Interviewer: The target is the excinuclease from Kurthia zopfii: MNKRFKITKLDEQQNPTLTLEQCKEYFGTMPDFTYEDAFISKNKEGVTMTIKGDFFMWQIQDVSFPFRFFDGEIYVAVSHPIIMEKVQEIAGDLQAEFIEG

The starting nanobody, numbered sequentially along its chain, is: QVQLVETGGGLVQAGGSLRLSCAASGSTSSIDLYGWFRQAPGKEREFVATILRIDGKTYYADSVKGRFTISRDNGKNMVYLQMHSLKPEDTAIYYCAAGRLSSDQSLITDDYWGQGTQVTVSS

Designer: Every structure and change in binding here is computed, not measured.

Interviewer: Should I prioritize a binder with Leu52His, Ser103Phe, Ile108Met and Thr109Ala?

Designer: No, predicted binding falls sharply. The binder's Leu52 originally rests against target Ile60 and Gln61, and its Ile108 against target Phe65, His80, Ile82 and Ile83. Disturbing these largely nonpolar contacts may be costly, but the variant has no reliable pose to confirm it.

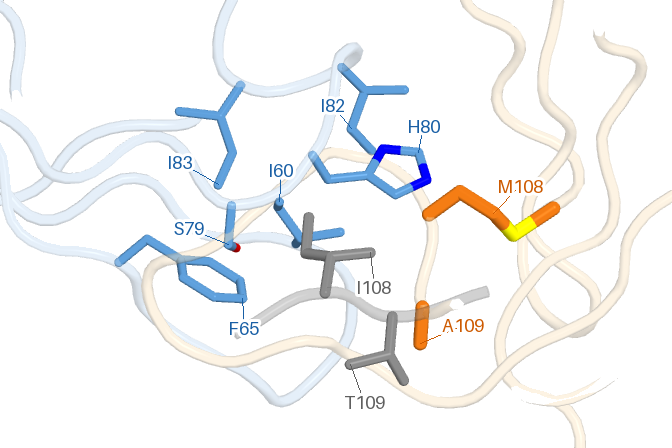
Ile108Met and Thr109Ala overlaid on the earlier pose near target His80 and Ile82, with old side chains gray, new ones orange and target residues blue. Throughout, dashed lines are the polar contacts of just the one model drawn; some don't hold up in repeat predictions, and the text doesn't count them.

Interviewer: How do Asp55Gln, Ser102Met, Ser106Gln and Leu107Ile look for binding?

Designer: Promising: modelled binding improves, and this becomes the best design so far. Binder residue 106 trades target Phe65 for Phe39 and Pro66, plausibly through glutamine's longer reach, while Ile107 settles against target Ser79. The binder's Met102 only grazes the target, and residue 55 loses its backbone hydrogen bond to target Gln61. No single mutation can take the credit.

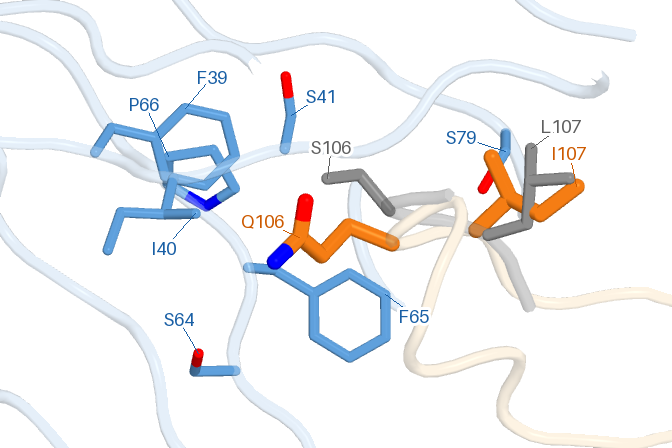
Ser106Gln and Leu107Ile beside target Phe39, Pro66 and Ser79.

Interviewer: Does adding Thr50Trp, Ile54Leu, Tyr59Val and Ile108Val loosen the binder's hold?

Designer: Yes, the predicted hold is much weaker. Binder positions 50, 59 and 108 all touch target Ile82 beforehand. Enlarging one while shrinking the others could spoil that fit, though no dependable structure emerges.

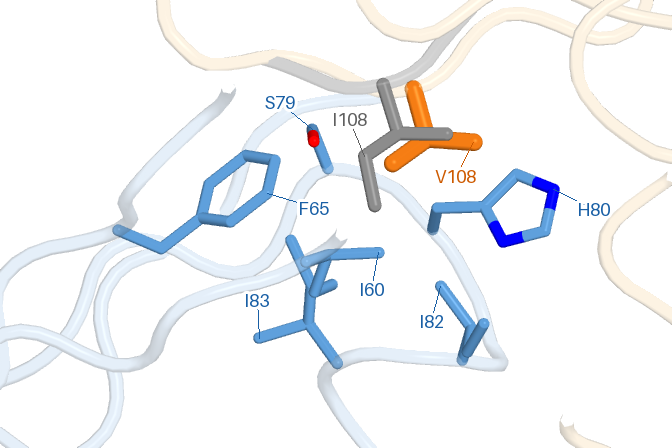
Ile108Val among target Phe65, His80, Ile82 and Ile83.

Interviewer: Up, down or flat: where do Asp32Arg, Tyr59Arg, Met102Arg and Ser103Ala take binding?

Designer: Far down, in the prediction. The binder's Tyr59 lies against target Trp58 and Ile82, where arginine may be a poor substitute for an aromatic ring. The added positive charge could also matter, but the new contacts are uncertain.

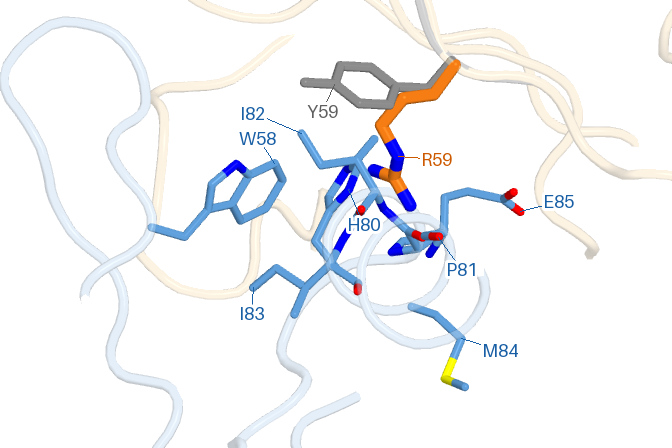
Tyr59Arg overlaid on the earlier pose near target Trp58 and Ile82.

Interviewer: Tell me whether Asp32His, Leu101Ile, Ile107Val and Asp110Thr gain or lose affinity.

Designer: Together they gain predicted affinity, and all carry forward. The binder's His32 and Arg53 now form backbone hydrogen bonds to target Gln61. Its Ile101 keeps the nonpolar contact with target Ile60 and Val63, and Val107 stays against target Ser79. The group succeeds even though residue 110 gives up its hydrogen bond to target His80.

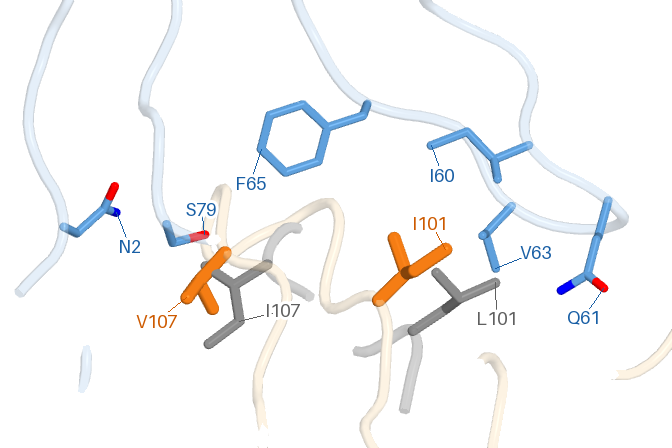
Leu101Ile and Ile107Val with target Ile60, Val63 and Ser79.

Interviewer: How would Leu33Asn, Ser103Lys, Val107Leu and Ile108Leu change the interaction?

Designer: They are expected to weaken it greatly. Binder residue 103 swaps a hydrogen bond to the backbone of target Ser64 for contact with Asp62 and Val63, and Leu108 misses target Ile83. The binder also shifts, losing the bonds from its His32 and Arg53 to target Gln61.

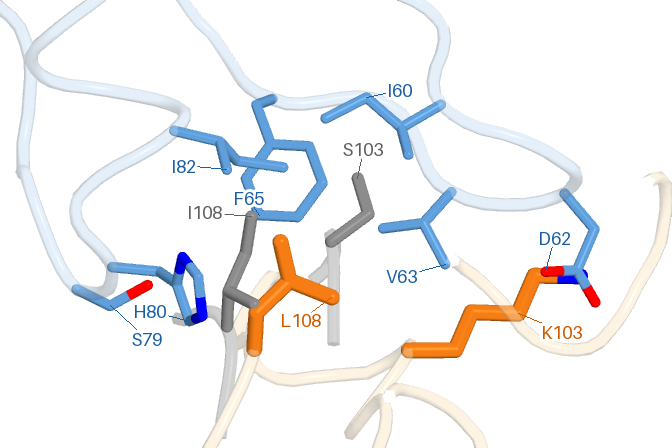
Ile108Leu and Ser103Lys near target Asp62, Val63 and Ile82.

Interviewer: Is a variant with Leu33Glu, Leu52Tyr, Ile54Val and Thr109Lys worth prioritizing?

Designer: No, computed binding drops steeply. Tyrosine may be too bulky where the binder's Leu52 meets target Ile60, and Glu33 puts a charge near target Ile82. Both ideas are tentative, since the variant cannot be placed reliably.

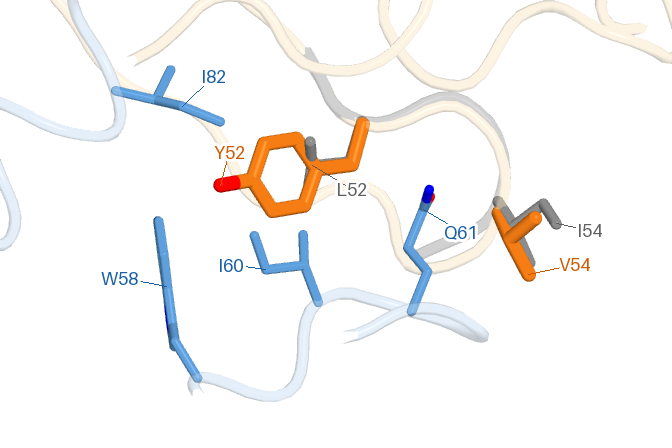
Leu52Tyr and Ile54Val overlaid on the earlier pose near target Ile60 and Gln61.

Interviewer: What is the outlook for His32Asp, Thr50Ile, Arg53Tyr and Ser103Tyr?

Designer: Poor: predicted binding deteriorates badly. In the best design so far, His32 and Arg53 bond to target Gln61, and Ser103 to target Ser64. Tyrosine might not fit that serine's space, but there is no trustworthy pose to show a cause.

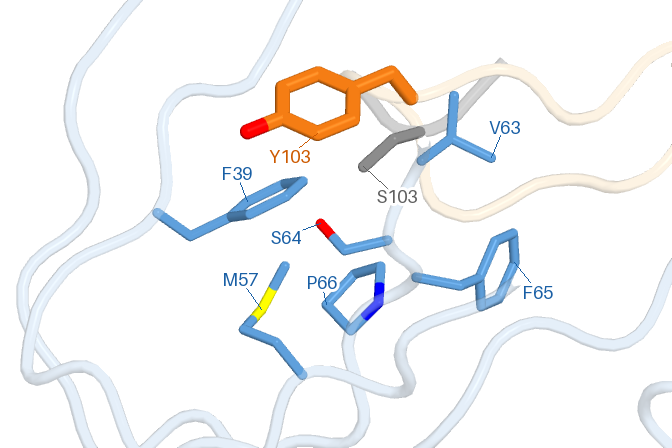
Ser103Tyr overlaid on the earlier pose near target Phe39, Ser64 and Pro66.

Interviewer: Do Ile54Thr, Gln55Asp, Asp104Ser and Thr110Tyr reduce the hold?

Designer: Yes, the modelled hold is reduced. The binder's Thr54 and Tyr110 add hydrogen bonds to target Gln61 and His80, respectively. However, its Asp55 nearly leaves Gln61, and Ser104 keeps the backbone bond with target Lys42 but loses the salt bridge. The losses apparently outweigh the additions.

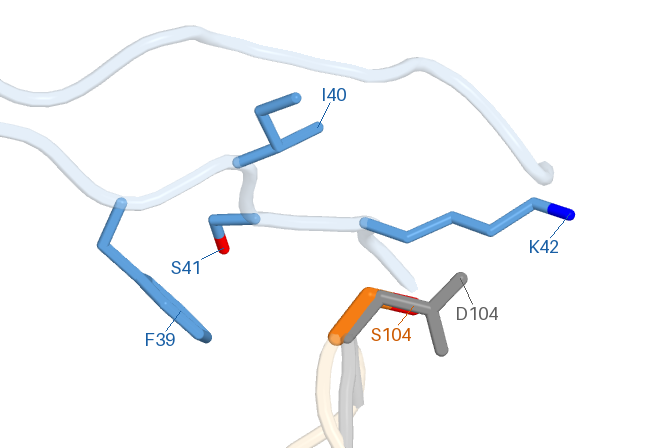
Asp104Ser beside target Ser41 and Lys42.

Interviewer: Is binding up, down or flat with His32Asp, Gln55Gly, Asp104Ser and Gln106Thr?

Designer: Predicted binding is down by a lot. Binder positions 32 and 55 lose their bonds to target Gln61, Ser104 scarcely reaches target Lys42, and the shorter Thr106 meets target Phe65 instead of Phe39 and Pro66. Several anchors seem to loosen at once.

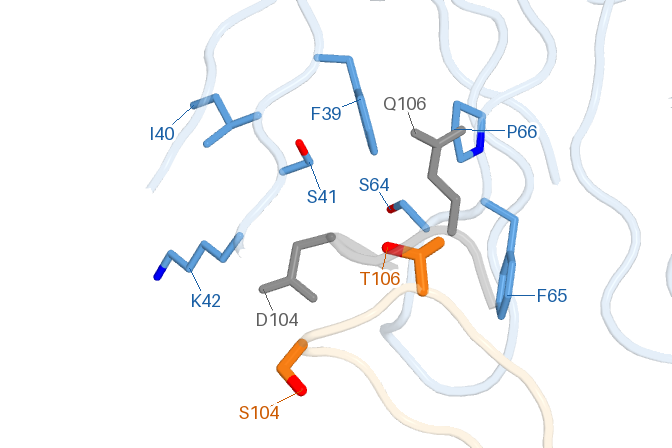
Gln106Thr and Asp104Ser with target Phe39, Lys42 and Phe65.

Interviewer: Does affinity rise or fall with Arg53Ser, Ile101Leu, Gln106Gly and Val107Leu?

Designer: Computed affinity falls heavily. The binder's Leu101 touches more of the target, but Gly106 has no side chain to lay against target Phe39 and Pro66. Residue 53's bond to target Gln61 and the salt bridge to target Lys42 also vanish, so broader contact at one position is no guarantee.

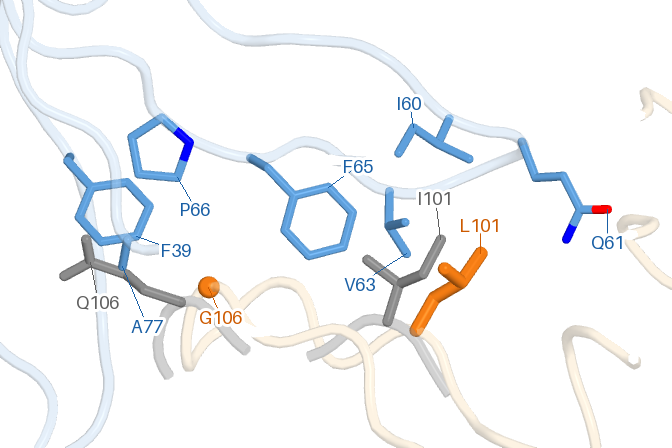
Ile101Leu and Gln106Gly near target Phe39, Val63 and Pro66.

Interviewer: What would His32Tyr, Ser103Val, Asp104Val and Ile108Leu do to the interaction?

Designer: They would weaken it markedly, by the prediction. The binder's Tyr32 hydrogen-bonds to target Ile60, Gln61 and Asp62. Yet the nonpolar valines give up the bonds to target Ser64 and Lys42, and Leu108 again misses target Ile83, hinting that isoleucine's branching fits better there.

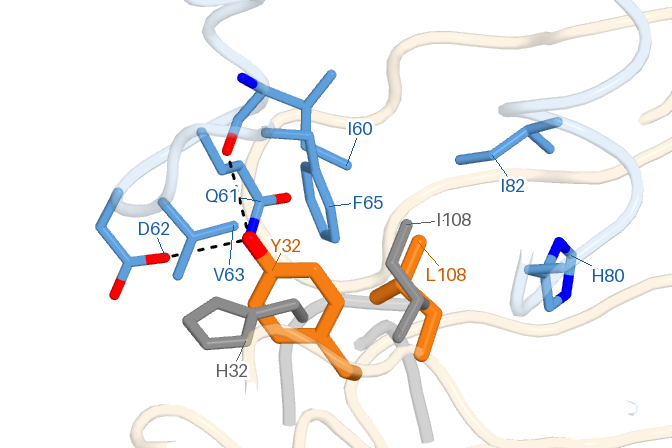
Ile108Leu and His32Tyr with target Gln61, Asp62 and Ile82.

Interviewer: Should Ile54Thr, Gln55Asp, Gln105Leu and Val107Arg be a priority?

Designer: No, expected binding falls. The binder's Leu105 stays peripheral and Arg107 still meets target Ser79. As in the earlier round with this pair, Thr54 gains a bond to target Gln61 while Asp55 loses one. The binder's Asp62 also approaches target Glu85, which may repel it.

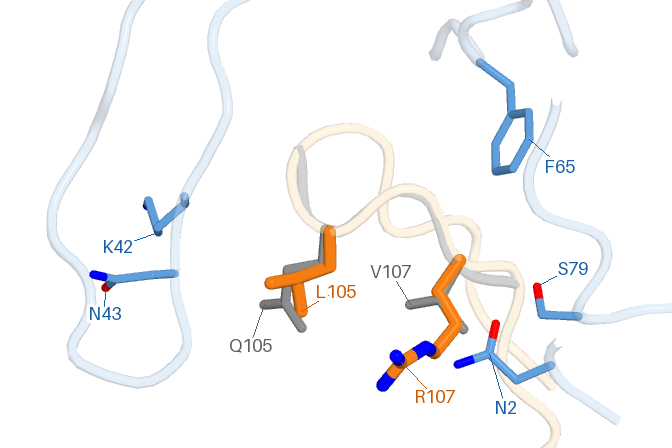
Val107Arg and Gln105Leu near target Lys42, Asn43 and Ser79.

Interviewer: How does Ile101Tyr look on its own?

Designer: Poor, with much weaker predicted binding. The ring keeps target Val63 but trades Ile60 for Phe65, and the binder's Ser103 and Asp104 lose hydrogen bonds to the target backbone. The extra bulk probably displaces this stretch of the CDR3 loop.

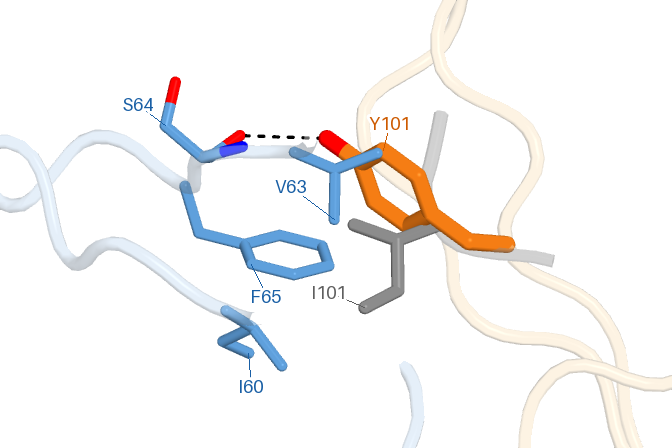
Ile101Tyr among target Ile60, Val63 and Phe65.

Interviewer: Does the hold suffer with Tyr59Leu, Ser103His, Asp104Leu and Thr110Pro?

Designer: Yes, it is predicted to suffer severely. The binder gives up the ring that meets target Ile82 and Glu85 and the charge that pairs with target Lys42, while proline may constrain the loop. Where this variant would sit is unclear.

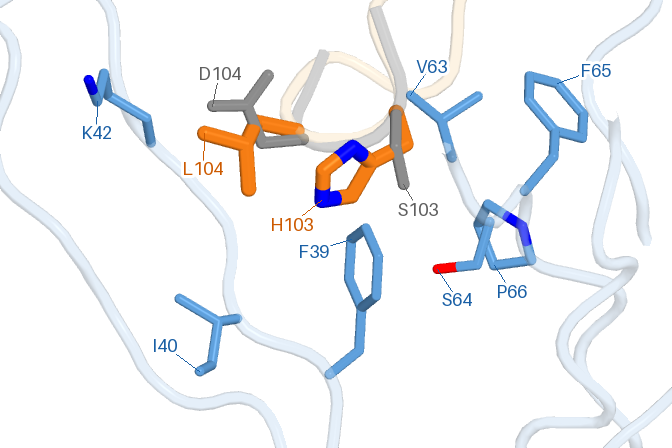
Asp104Leu and Ser103His beside target Lys42 and Ser64.

Interviewer: Up, down or flat for Ile101Thr?

Designer: Modelled binding is sharply down. Threonine retains target Val63 but loses Ile60, and the binder's Gln55 and Ser103 lose hydrogen bonds. It branches like isoleucine but is smaller and polar, suggesting that this site needs enough nonpolar bulk to span both target residues.

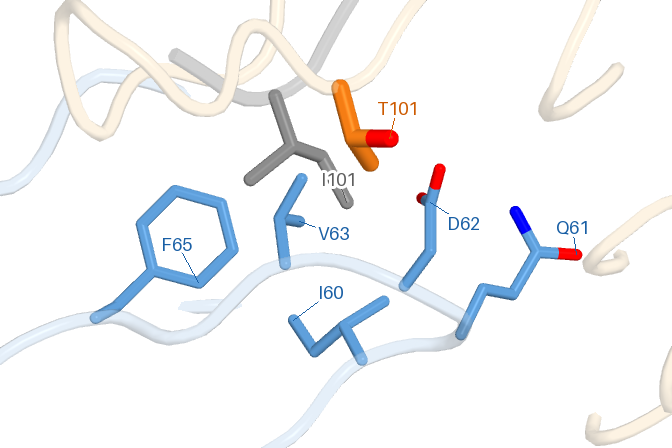
Ile101Thr near target Ile60 and Val63.

Interviewer: Does Ser103Gly gain or lose affinity?

Designer: It gains predicted affinity and is kept. Glycine forgoes the bond to target Ser64, only brushing it and Phe39, Phe65 and Pro66. The binder's His32 gains a bond to target Asp62, while its Arg53 and Ile54 lose theirs to target Gln61. These exchanges don't clearly explain the gain; glycine may let the loop settle with less strain.

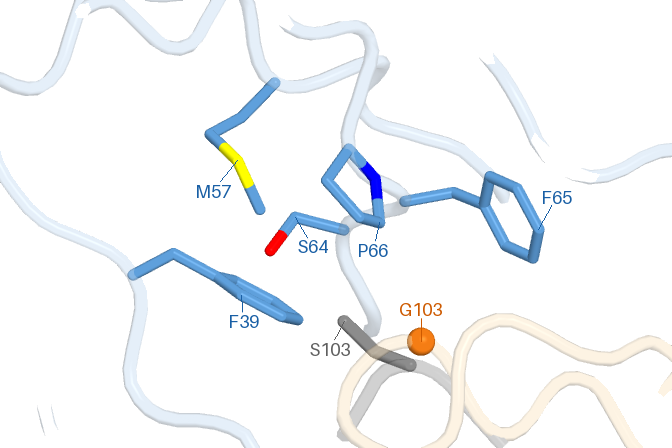
Ser103Gly beside target Phe39, Ser64, Phe65 and Pro66.

Interviewer: Which design is best overall?

Designer: The one carrying Asp32His, Asp55Gln, Leu101Ile, Ser102Met, Ser103Gly, Ser106Gln, Leu107Val and Asp110Thr. It has a confidently modelled interface and is predicted to bind far better than the start: QVQLVETGGGLVQAGGSLRLSCAASGSTSSIHLYGWFRQAPGKEREFVATILRIQGKTYYADSVKGRFTISRDNGKNMVYLQMHSLKPEDTAIYYCAAGRIMGDQQVITTDYWGQGTQVTVSS

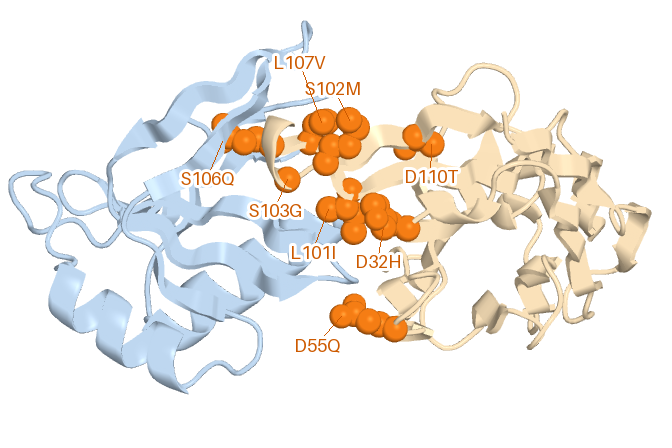
The final complex, with the target pale blue, the binder pale orange and mutated side chains as orange spheres.

Interviewer: What does this target want from a binder?

Designer: The predictions favor a medium-sized nonpolar side chain, isoleucine, at binder position 101 against target Ile60 and Val63, and glycine over serine at 103. Single mutations support both.

Grouped mutations suggest the rest. The binder's Ile108 and aromatic Tyr59 cover the area around target Ile82, and its Leu52 meets target Ile60. Its His32 and Gln55 hydrogen-bond to target Gln61, Asp104 pairs backbones with target Lys42, and the long Gln106 reaches target Phe39 and Pro66.

The predictions disfavor tyrosine or threonine at 101 and, less certainly, bulk at 103, shorter side chains at 55 or 106, and replacing the binder's Leu52, Tyr59, Asp104 or Ile108.